The binder covers an exposed β-strand edge and the neighbouring loops of a bacterial nicotinate phosphoribosyltransferase. Its own second strand pairs with that edge, while its helix lies alongside. All structures and binding effects here come from computation, not measurement.

Target: MPHALVGYAGSTLRAAQMFHESVPDAPLTVLVDYFGKEITDSLEVANHLPELAASGRLAFRLDTHGGRFSEGLDTPQSYAVLDRHVPYATRGYRTDSELKHLMGTGVSVAAVWHLRETLDANGFDKVRIVASSGFGPDKCRMFSFAKAPVDVIGTGSFLPQIWSETYATADIISYNGKPCVKSGREFLLRK

Starting binder: SRRIRRFFARLITRAGETLDMYVTTYSARIAGAFVARNIGKDFPDWREIQVEDGDRIHRVRAN

A model of the two together, with the target as the first chain:
């Protein structure tokens, strides 16, 4: 119930603090799209949790609704982000579905790169990125082809005892043998 | 409470495409059902889900 916690807390930072206080030794994944301020809220959380950010125990989850751009993006800005980081992905013929996943609304390759470059520019290079929602064949293919800087593609999450122990999560690794994630490392390194 | 485990799972489409993932849950049976319900909607032509459970494979087939 990551959405319900953010709604209850009234801010992304407060939700992150409440979760961290409840499970202080666990890695922290923070949902950052609830208020439509994916960049602003990610920076606010990372600045307030610098030890978690520096140790690689902090991650941000992008689950941006497919009907809107992530904060700070539109079609020209998404193209510019791709051209900076993955210029080979802006070349060649693309279907409408493929273009949507590269640089469209929702959690596109451009949206992931925009968050990545912003985190790095602010000294948060150890903070990881989780993407979720709508990973069908075209999205998996485009994320793999463009080598999107996502650490985990996941659905749901393992939650502390106070939310439910019945949750299942799936972390997508590869499509047709080609990696869809940056490292293939197990996110949230809890064993 | 029950022990959470991590399972390798593979979704296979009628075209022979594969999606590989790790599923964290209580059993291979729950993992297979979860993938069919939650991942299968994004791969509507899926025909089989295989979940590794030690030396065994739990299989879920599409209708």
């Amino acid at each position: 119930m990551p959405h319900a916690l953010v709604g209850y807390a009234g801010s992304t930072l407060r939700a992150a603090q409440m979760f961290h206080e409840s499970v202080p030794d666990a890695p922290l994944t923070v949902l950052v799209d609830y208020f439509g301020k994916e960049i602003t809220d990610s920076l606010e959380v990372a600045n307030h949790l610098p030890e978690l950010a520096a140790s690689g125990r902090l991650a941000f989850r992008l689950d941006t609704h497919g009907g809107r751009f992530s904060e700070g993006l539109d079609t020209p800005q998404s193209y510019a982000v791709l051209d900076r980081h993955v210029p080979y992905a802006t070349r060649g013929y693309r279907t409408d579905s493929e273009l949507k996943h590269l640089m469209g609304t929702g959690v596109s390759v451009a949206a992931v790169w925009h968050l990545r470059e912003t985190l790095d520019a602010n000294g948060f290079d150890k903070v990881r990125i989780v993407a979720s929602s709508g990973f069908g064949p075209d999205k998996c293919r485009m994320f793999s082809f463009a080598k999107a800087p996502v650490d985990v593609i996941g659905t749901g999450s393992f939650l502390p005892q106070i939310w439910s122990e019945t949750y299942a999560t799936a972390d997508i690794i590869s499509y047709n043998g080609k990696p869809c994630v940056k490292s293939g490392r197990e996110f949230l390194l809890r064993k | 409470s029950r022990r959470i485990r991590r399972f390798f799972a593979r979704l296979i489409t009628r075209a022979g495409e594969t999606l590989d993932m790790y599923v964290t849950t209580y059993s291979a049976r729950i993992a297979g059902a979860f993938v069919a319900r939650n991942i299968g909607k994004d791969f509507p032509d899926w025909r089989e889900i295989q979940v590794e459970d030690g030396d065994r494979i739990h299989r879920v087939r599409a209708n």

Residues numbered up to 63 are the binder's, and higher numbers are the target's. Each mutant is made from and compared with the baseline, the best design so far.

## Mutant 1

Problem: Is predicted binding worse or better with Leu19→Met + Val23→Ala?

Solution: Far worse, with no reliable pose. In the pairing strand, Leu19 rests against the target's Ile172 and Tyr175, while Val23 only grazes Thr169 and Ala170. Flexible methionine may fit poorly, but either mutation could be responsible.

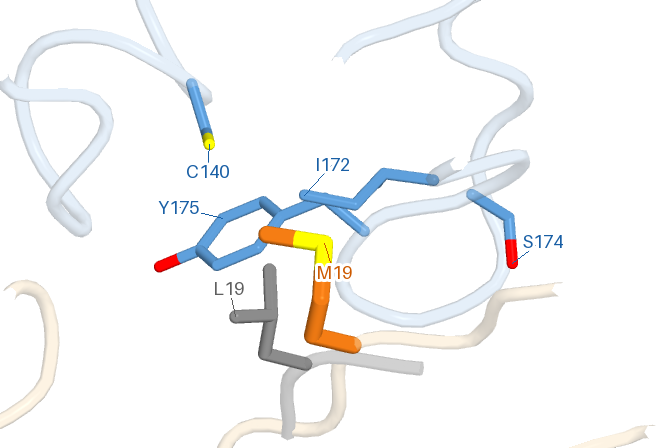
Leu19→Met near Ile172 and Tyr175, with the old side chain gray, the new one orange and target residues blue. These views use one predicted model apiece and draw its polar contacts as dashes; the description keeps to bonds found in a majority of the models.

## Mutant 2

Problem: Does modelled binding survive Glu17→Arg intact?

Solution: No, it weakens sharply, and placement becomes uncertain. Glu17, in the same strand, hydrogen-bonds to Tyr175 and touches Asn176. Long, positive arginine probably cannot replace that acceptor.

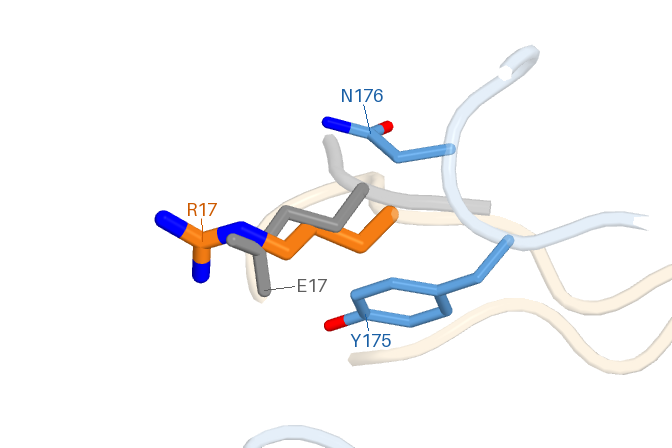
Glu17→Arg beside Tyr175 and Asn176.

## Mutant 3

Problem: In choosing designs to keep, should we expect Phe43→Gln to bind worse than the baseline?

Solution: Yes, far worse, with no convincing pose. The loop residue Phe43 lies against Gly136, Pro137 and Tyr175, a patch that likely suits a nonpolar ring better than an amide.

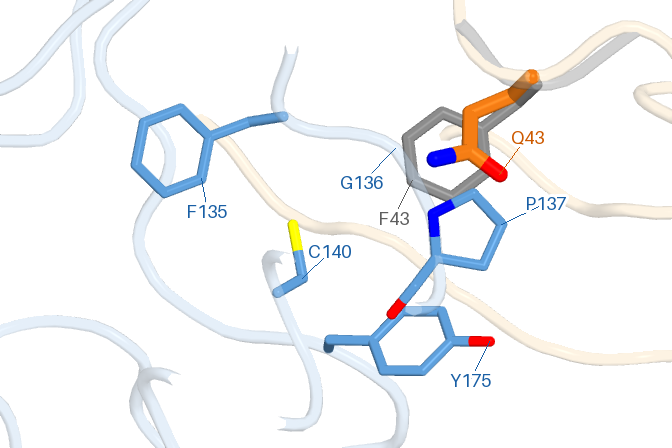
Phe43→Gln, overlaid on the baseline pose, near Gly136, Pro137 and Tyr175.

## Mutant 4

Problem: Does Leu19→Met + Met21→Lys help or hurt predicted binding?

Solution: It hurts greatly, leaving the pose unresolved. Met21 only brushes the target strand from Ala170 to Ile173, where lysine might bury a charge. Leu19→Met recurs from mutant 1, making it a suspect, though still unisolated.

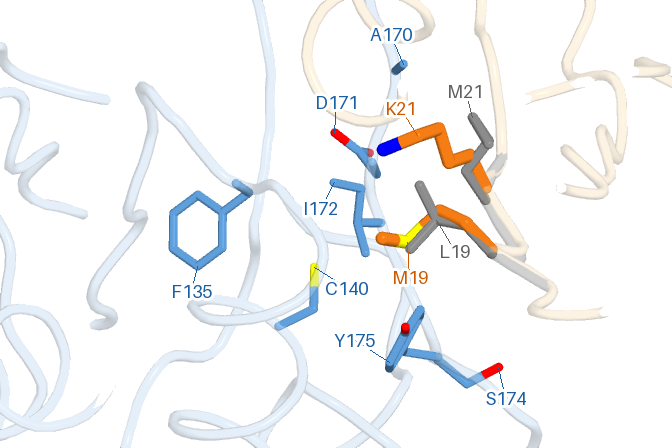
Leu19→Met + Met21→Lys, overlaid on the baseline pose, near Ala170, Ile172 and Tyr175.

## Mutant 5

Problem: Does computed binding withstand Tyr22→Phe + Tyr26→Trp?

Solution: Yes, about intact. Phe22 keeps the strand's backbone bond to Asp171 and contact with Ile173, and adds Phe187. In the following loop, Trp26 still touches Thr166 but lacks tyrosine's hydrogen bond to the Glu165 backbone. Gains and losses may cancel.

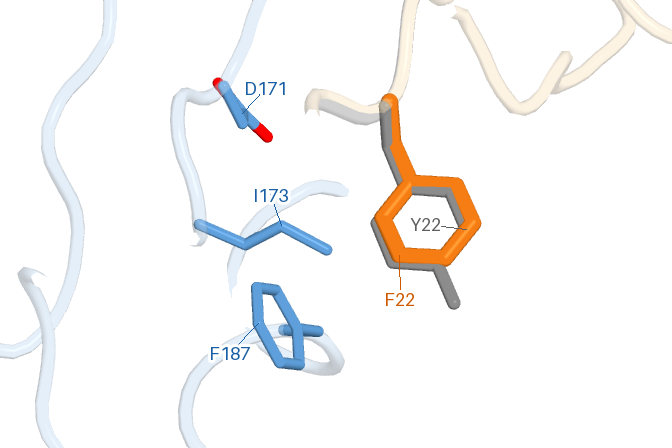
Tyr22→Phe with Asp171, Ile173 and Phe187.

## Mutant 6

Problem: Should we expect Thr18→Arg to bind worse than the baseline?

Solution: Yes, worse. Position 18 keeps its backbone bonds to Asn176, but Glu17 stops packing there, while Met21 gains Ile172. The bulky arginine may unsettle this end of the strand.

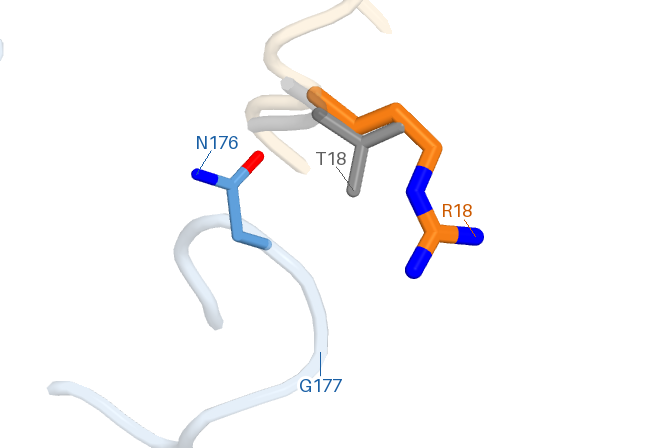
Thr18→Arg beside Asn176 and Gly177.

## Mutant 7

Problem: Is predicted binding worse or better with Tyr22→Glu?

Solution: Better. Glu22 keeps the backbone bond to Asp171, trades packing on Ile173 for Leu188, and forms a salt bridge with Arg185. Met21 also gains Ile172, and Ile30 gains Thr166. Together these apparently outweigh repulsion from Asp171. This becomes the baseline.

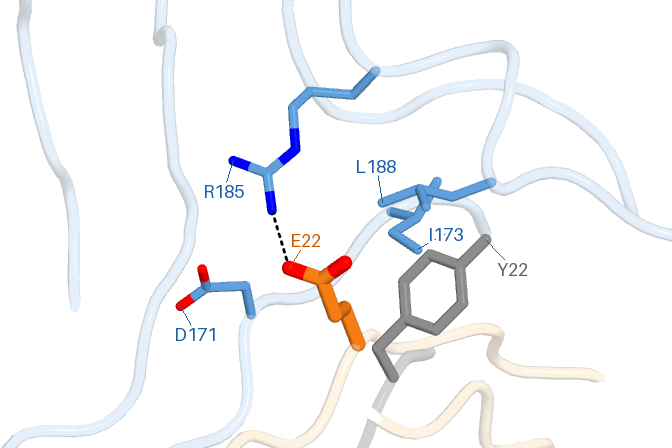
Tyr22→Glu among Asp171, Arg185 and Leu188.

## Mutant 8

Problem: Does modelled binding survive Arg29→Ser?

Solution: Yes, essentially intact. Neither residue at this helix position holds a steady target contact. Glu22's salt bridge and Ile30's packing disappear, suggesting that neither alone explains the previous gain.

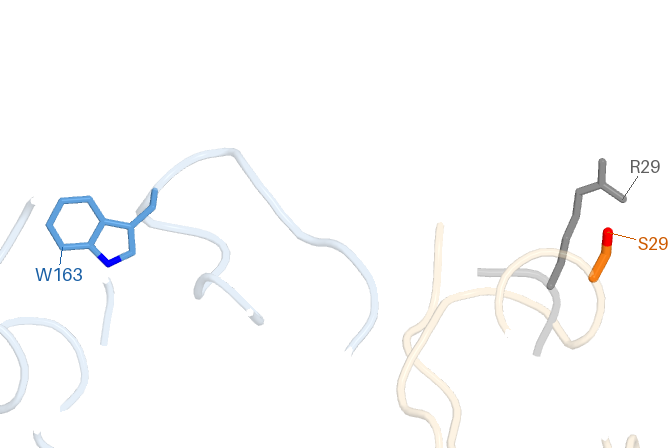
Arg29→Ser with the target's Trp163.

## Mutant 9

Problem: Is Thr18→Ser expected to bind worse than the baseline?

Solution: No, about the same. The bonds to Asn176 use the binder's backbone, so threonine's methyl group seems dispensable.

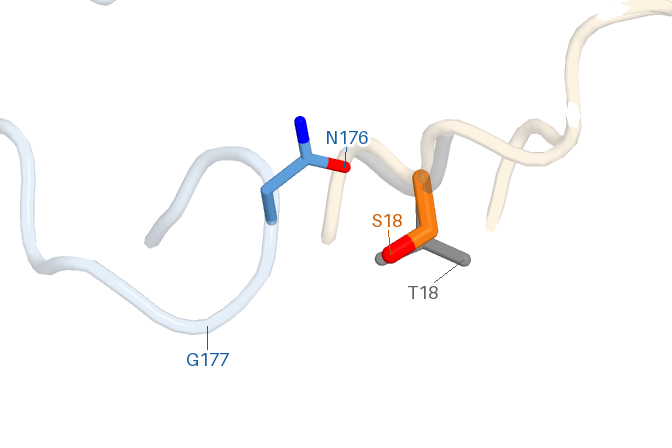
Thr18→Ser beside Asn176 and Gly177.

## Mutant 10

Problem: Is computed binding weaker or stronger with Arg10→Leu + Asp42→Ser?

Solution: Neither. In the first strand, Leu10 loses arginine's hydrogen bond to the Arg190 backbone. At the helix end, Ser42 only skims Gly134 and Phe135, where aspartate packs. These contacts appear peripheral.

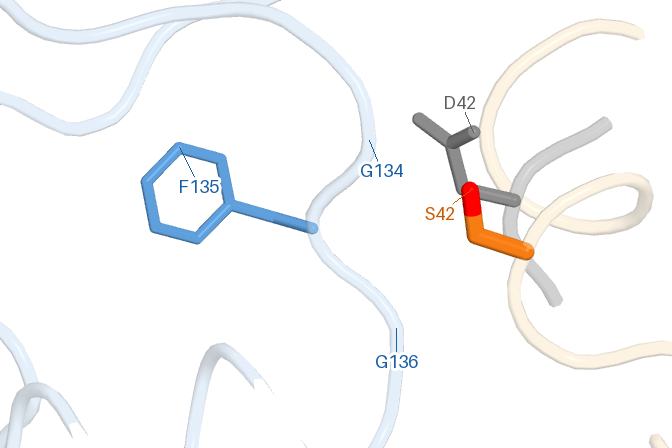
Asp42→Ser near Gly134, Phe135 and Gly136.

## Mutant 11

Problem: Does predicted binding hold up under Leu19→Gln?

Solution: No, it drops steeply, without a dependable pose. This single mutation isolates position 19, and a polar amide probably suits Ile172 and Tyr175 poorly.

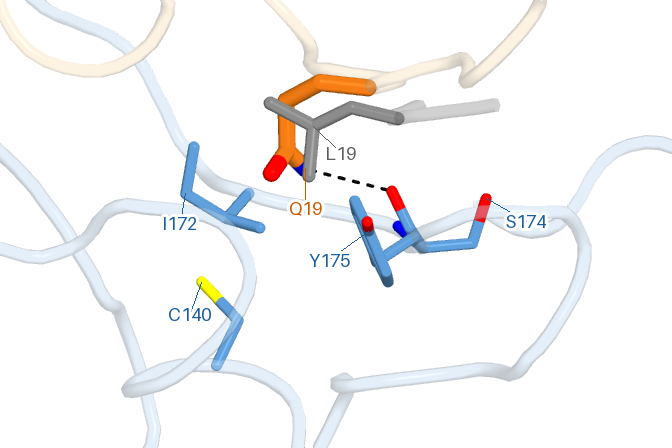
Leu19→Gln near Ile172 and Tyr175.

## Mutant 12

Problem: Should we expect Ala33→Leu + Phe34→Tyr, both in the helix, to bind worse than the baseline?

Solution: Yes, worse. Tyr34 keeps phenylalanine's packing on Ala168 through Ala170 and adds hydrogen bonds to Thr155 and the Ala168 backbone. However, Leu33 loses alanine's contact with Trp163, and Glu22's salt bridge goes. Crowding or the cost of burying a hydroxyl could be responsible.

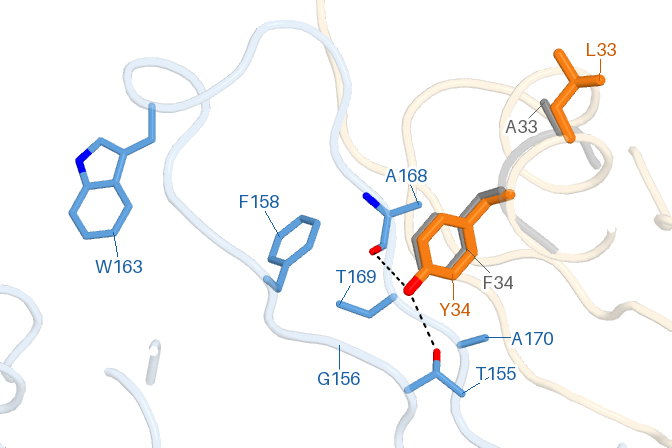
Ala33→Leu + Phe34→Tyr near Thr155, Trp163 and Ala168.

## Mutant 13

Problem: Is modelled binding worse or better with Arg2→Gln + Arg37→Glu?

Solution: Neither. These loop and helix positions lack steady target contacts before and after, which probably explains why their charges matter little.

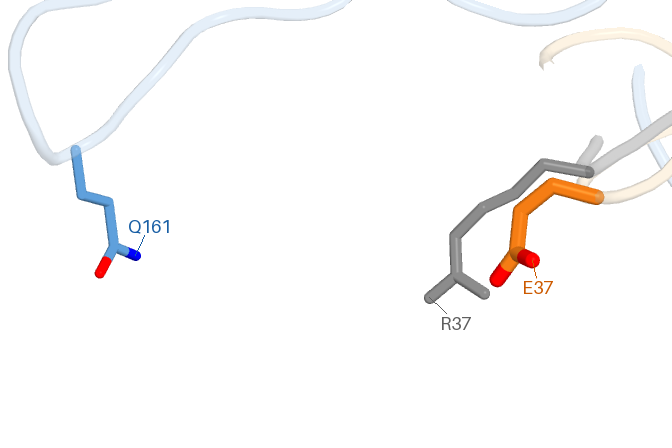
Arg37→Glu with the target's Gln161.

## Mutant 14

Problem: Does computed binding survive Leu19→Tyr?

Solution: No, it weakens greatly, and no trustworthy pose emerges. With the methionine and glutamine mutants, this suggests that the site at Ile172 and Tyr175 needs leucine's compact, branched, nonpolar shape.

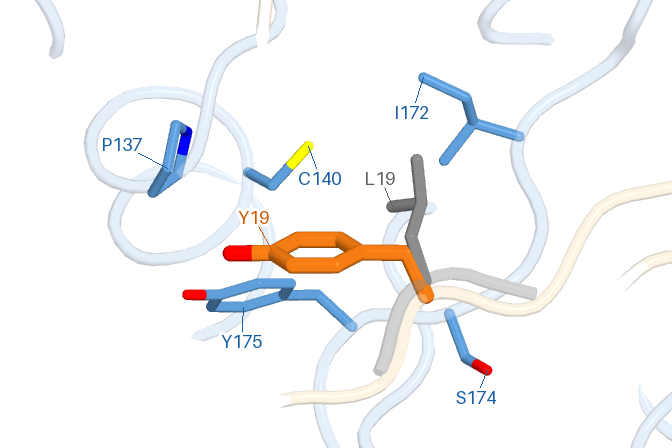
Leu19→Tyr, overlaid on the baseline pose, near Ile172 and Tyr175.

## Mutant 15

Problem: Is Glu17→Asp + Met21→Leu expected to bind worse than the baseline?

Solution: No, better. Asp17 gives up a salt bridge that glutamate makes to Arg141 in this baseline, but hydrogen-bonds to Asn176 as well as Tyr175. Leu21 touches Ile172 more lightly than methionine does. The shorter acid may fit more neatly, though neither mutation is isolated. Both join the baseline.

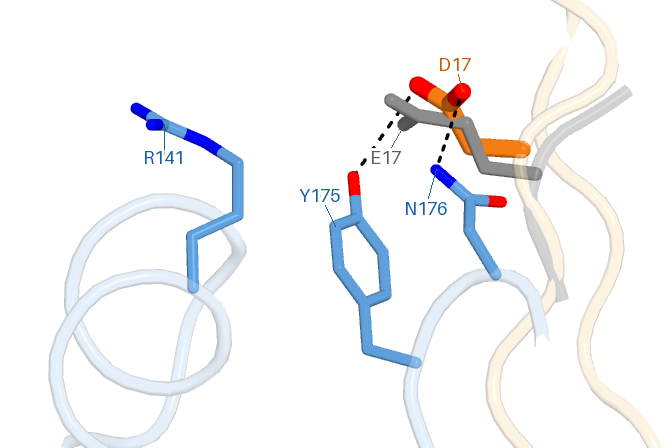
Glu17→Asp with Arg141, Tyr175 and Asn176.

## Mutant 16

Problem: Is predicted binding worse or better with Leu21→Tyr + Phe34→Ser?

Solution: Far worse, with no clear placement. Serine probably leaves a gap where Phe34 covers Ala168 through Ala170, and tyrosine may crowd the strand that Leu21 brushes. Either could suffice.

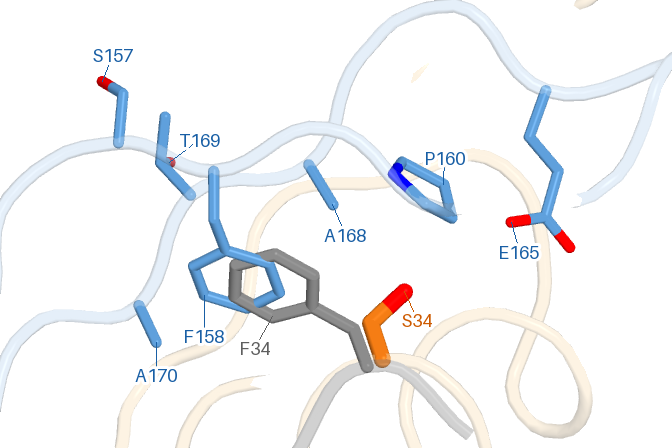
Phe34→Ser near Ala168, Thr169 and Ala170.

## Mutant 17

Problem: Does modelled binding withstand Thr25→Arg + Ile39→Leu?

Solution: Yes, roughly intact. In the strand, Arg25 still touches Ala168 but lacks threonine's hydrogen bond to the Tyr167 backbone. In the helix, Leu39 keeps Thr155 and releases Ala170. Leu21's new contact with Asp171 may compensate.

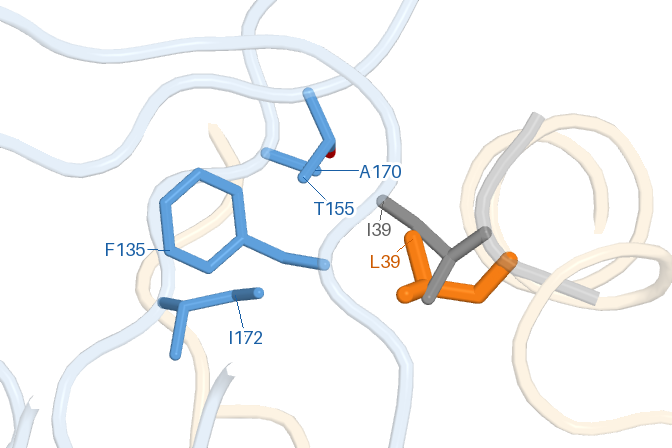
Ile39→Leu near Thr155 and Ala170.

## Mutant 18

Problem: Should we expect Phe34→Leu + Ile39→Leu to bind worse than the baseline?

Solution: No, better. Leu34 still covers Ala168 through Ala170, and Leu39 keeps Thr155 while releasing Ala170. Thr25 loses its bond to Tyr167, but Leu21 now packs along Ala170 through Ile172. The smaller residue at 34 may let the strand settle closer, although it is never tested alone. Both mutations are kept.

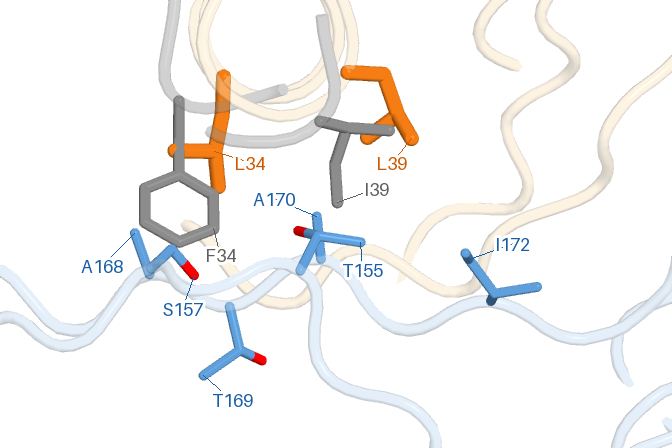
Phe34→Leu + Ile39→Leu near Thr155, Ala168, Ala170 and Ile172.

## What the target wants

The best design carries Glu17→Asp + Met21→Leu + Tyr22→Glu + Phe34→Leu + Ile39→Leu. It is predicted to bind far better than the start, with a confidently modelled interface.

Final binder: SRRIRRFFARLITRAGDTLDLEVTTYSARIAGALVARNLGKDFPDWREIQVEDGDRIHRVRAN

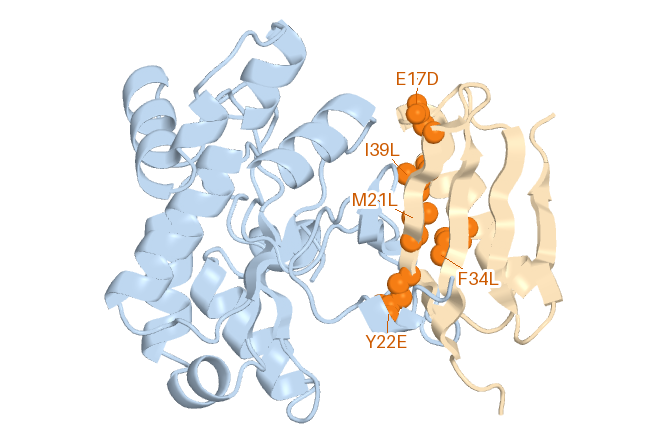
The final complex, target pale blue and binder pale orange, with side chains that differ from the start as orange spheres.

The predictions favor a binder strand whose positions 18, 20, 22 and 24 pair through their backbones with the target's edge from Thr169 to Asn176. Nonpolar side chains support it: Leu19 against Ile172 and Tyr175, Phe43 against Pro137 and Tyr175, and leucines at 21, 34 and 39, each introduced alongside another mutation. Acids suit position 17, beside Tyr175 and Asn176, and position 22, near Arg185. Position 18 does well with a small residue, while 2, 10, 29, 37 and 42 appear tolerant.

The predictions disfavor replacing Leu19, putting glutamine at 43, or putting arginine at 17 or 18. Less certainly, since they come only in pairs, avoid lysine or tyrosine at 21, leucine at 33, and serine or tyrosine at 34.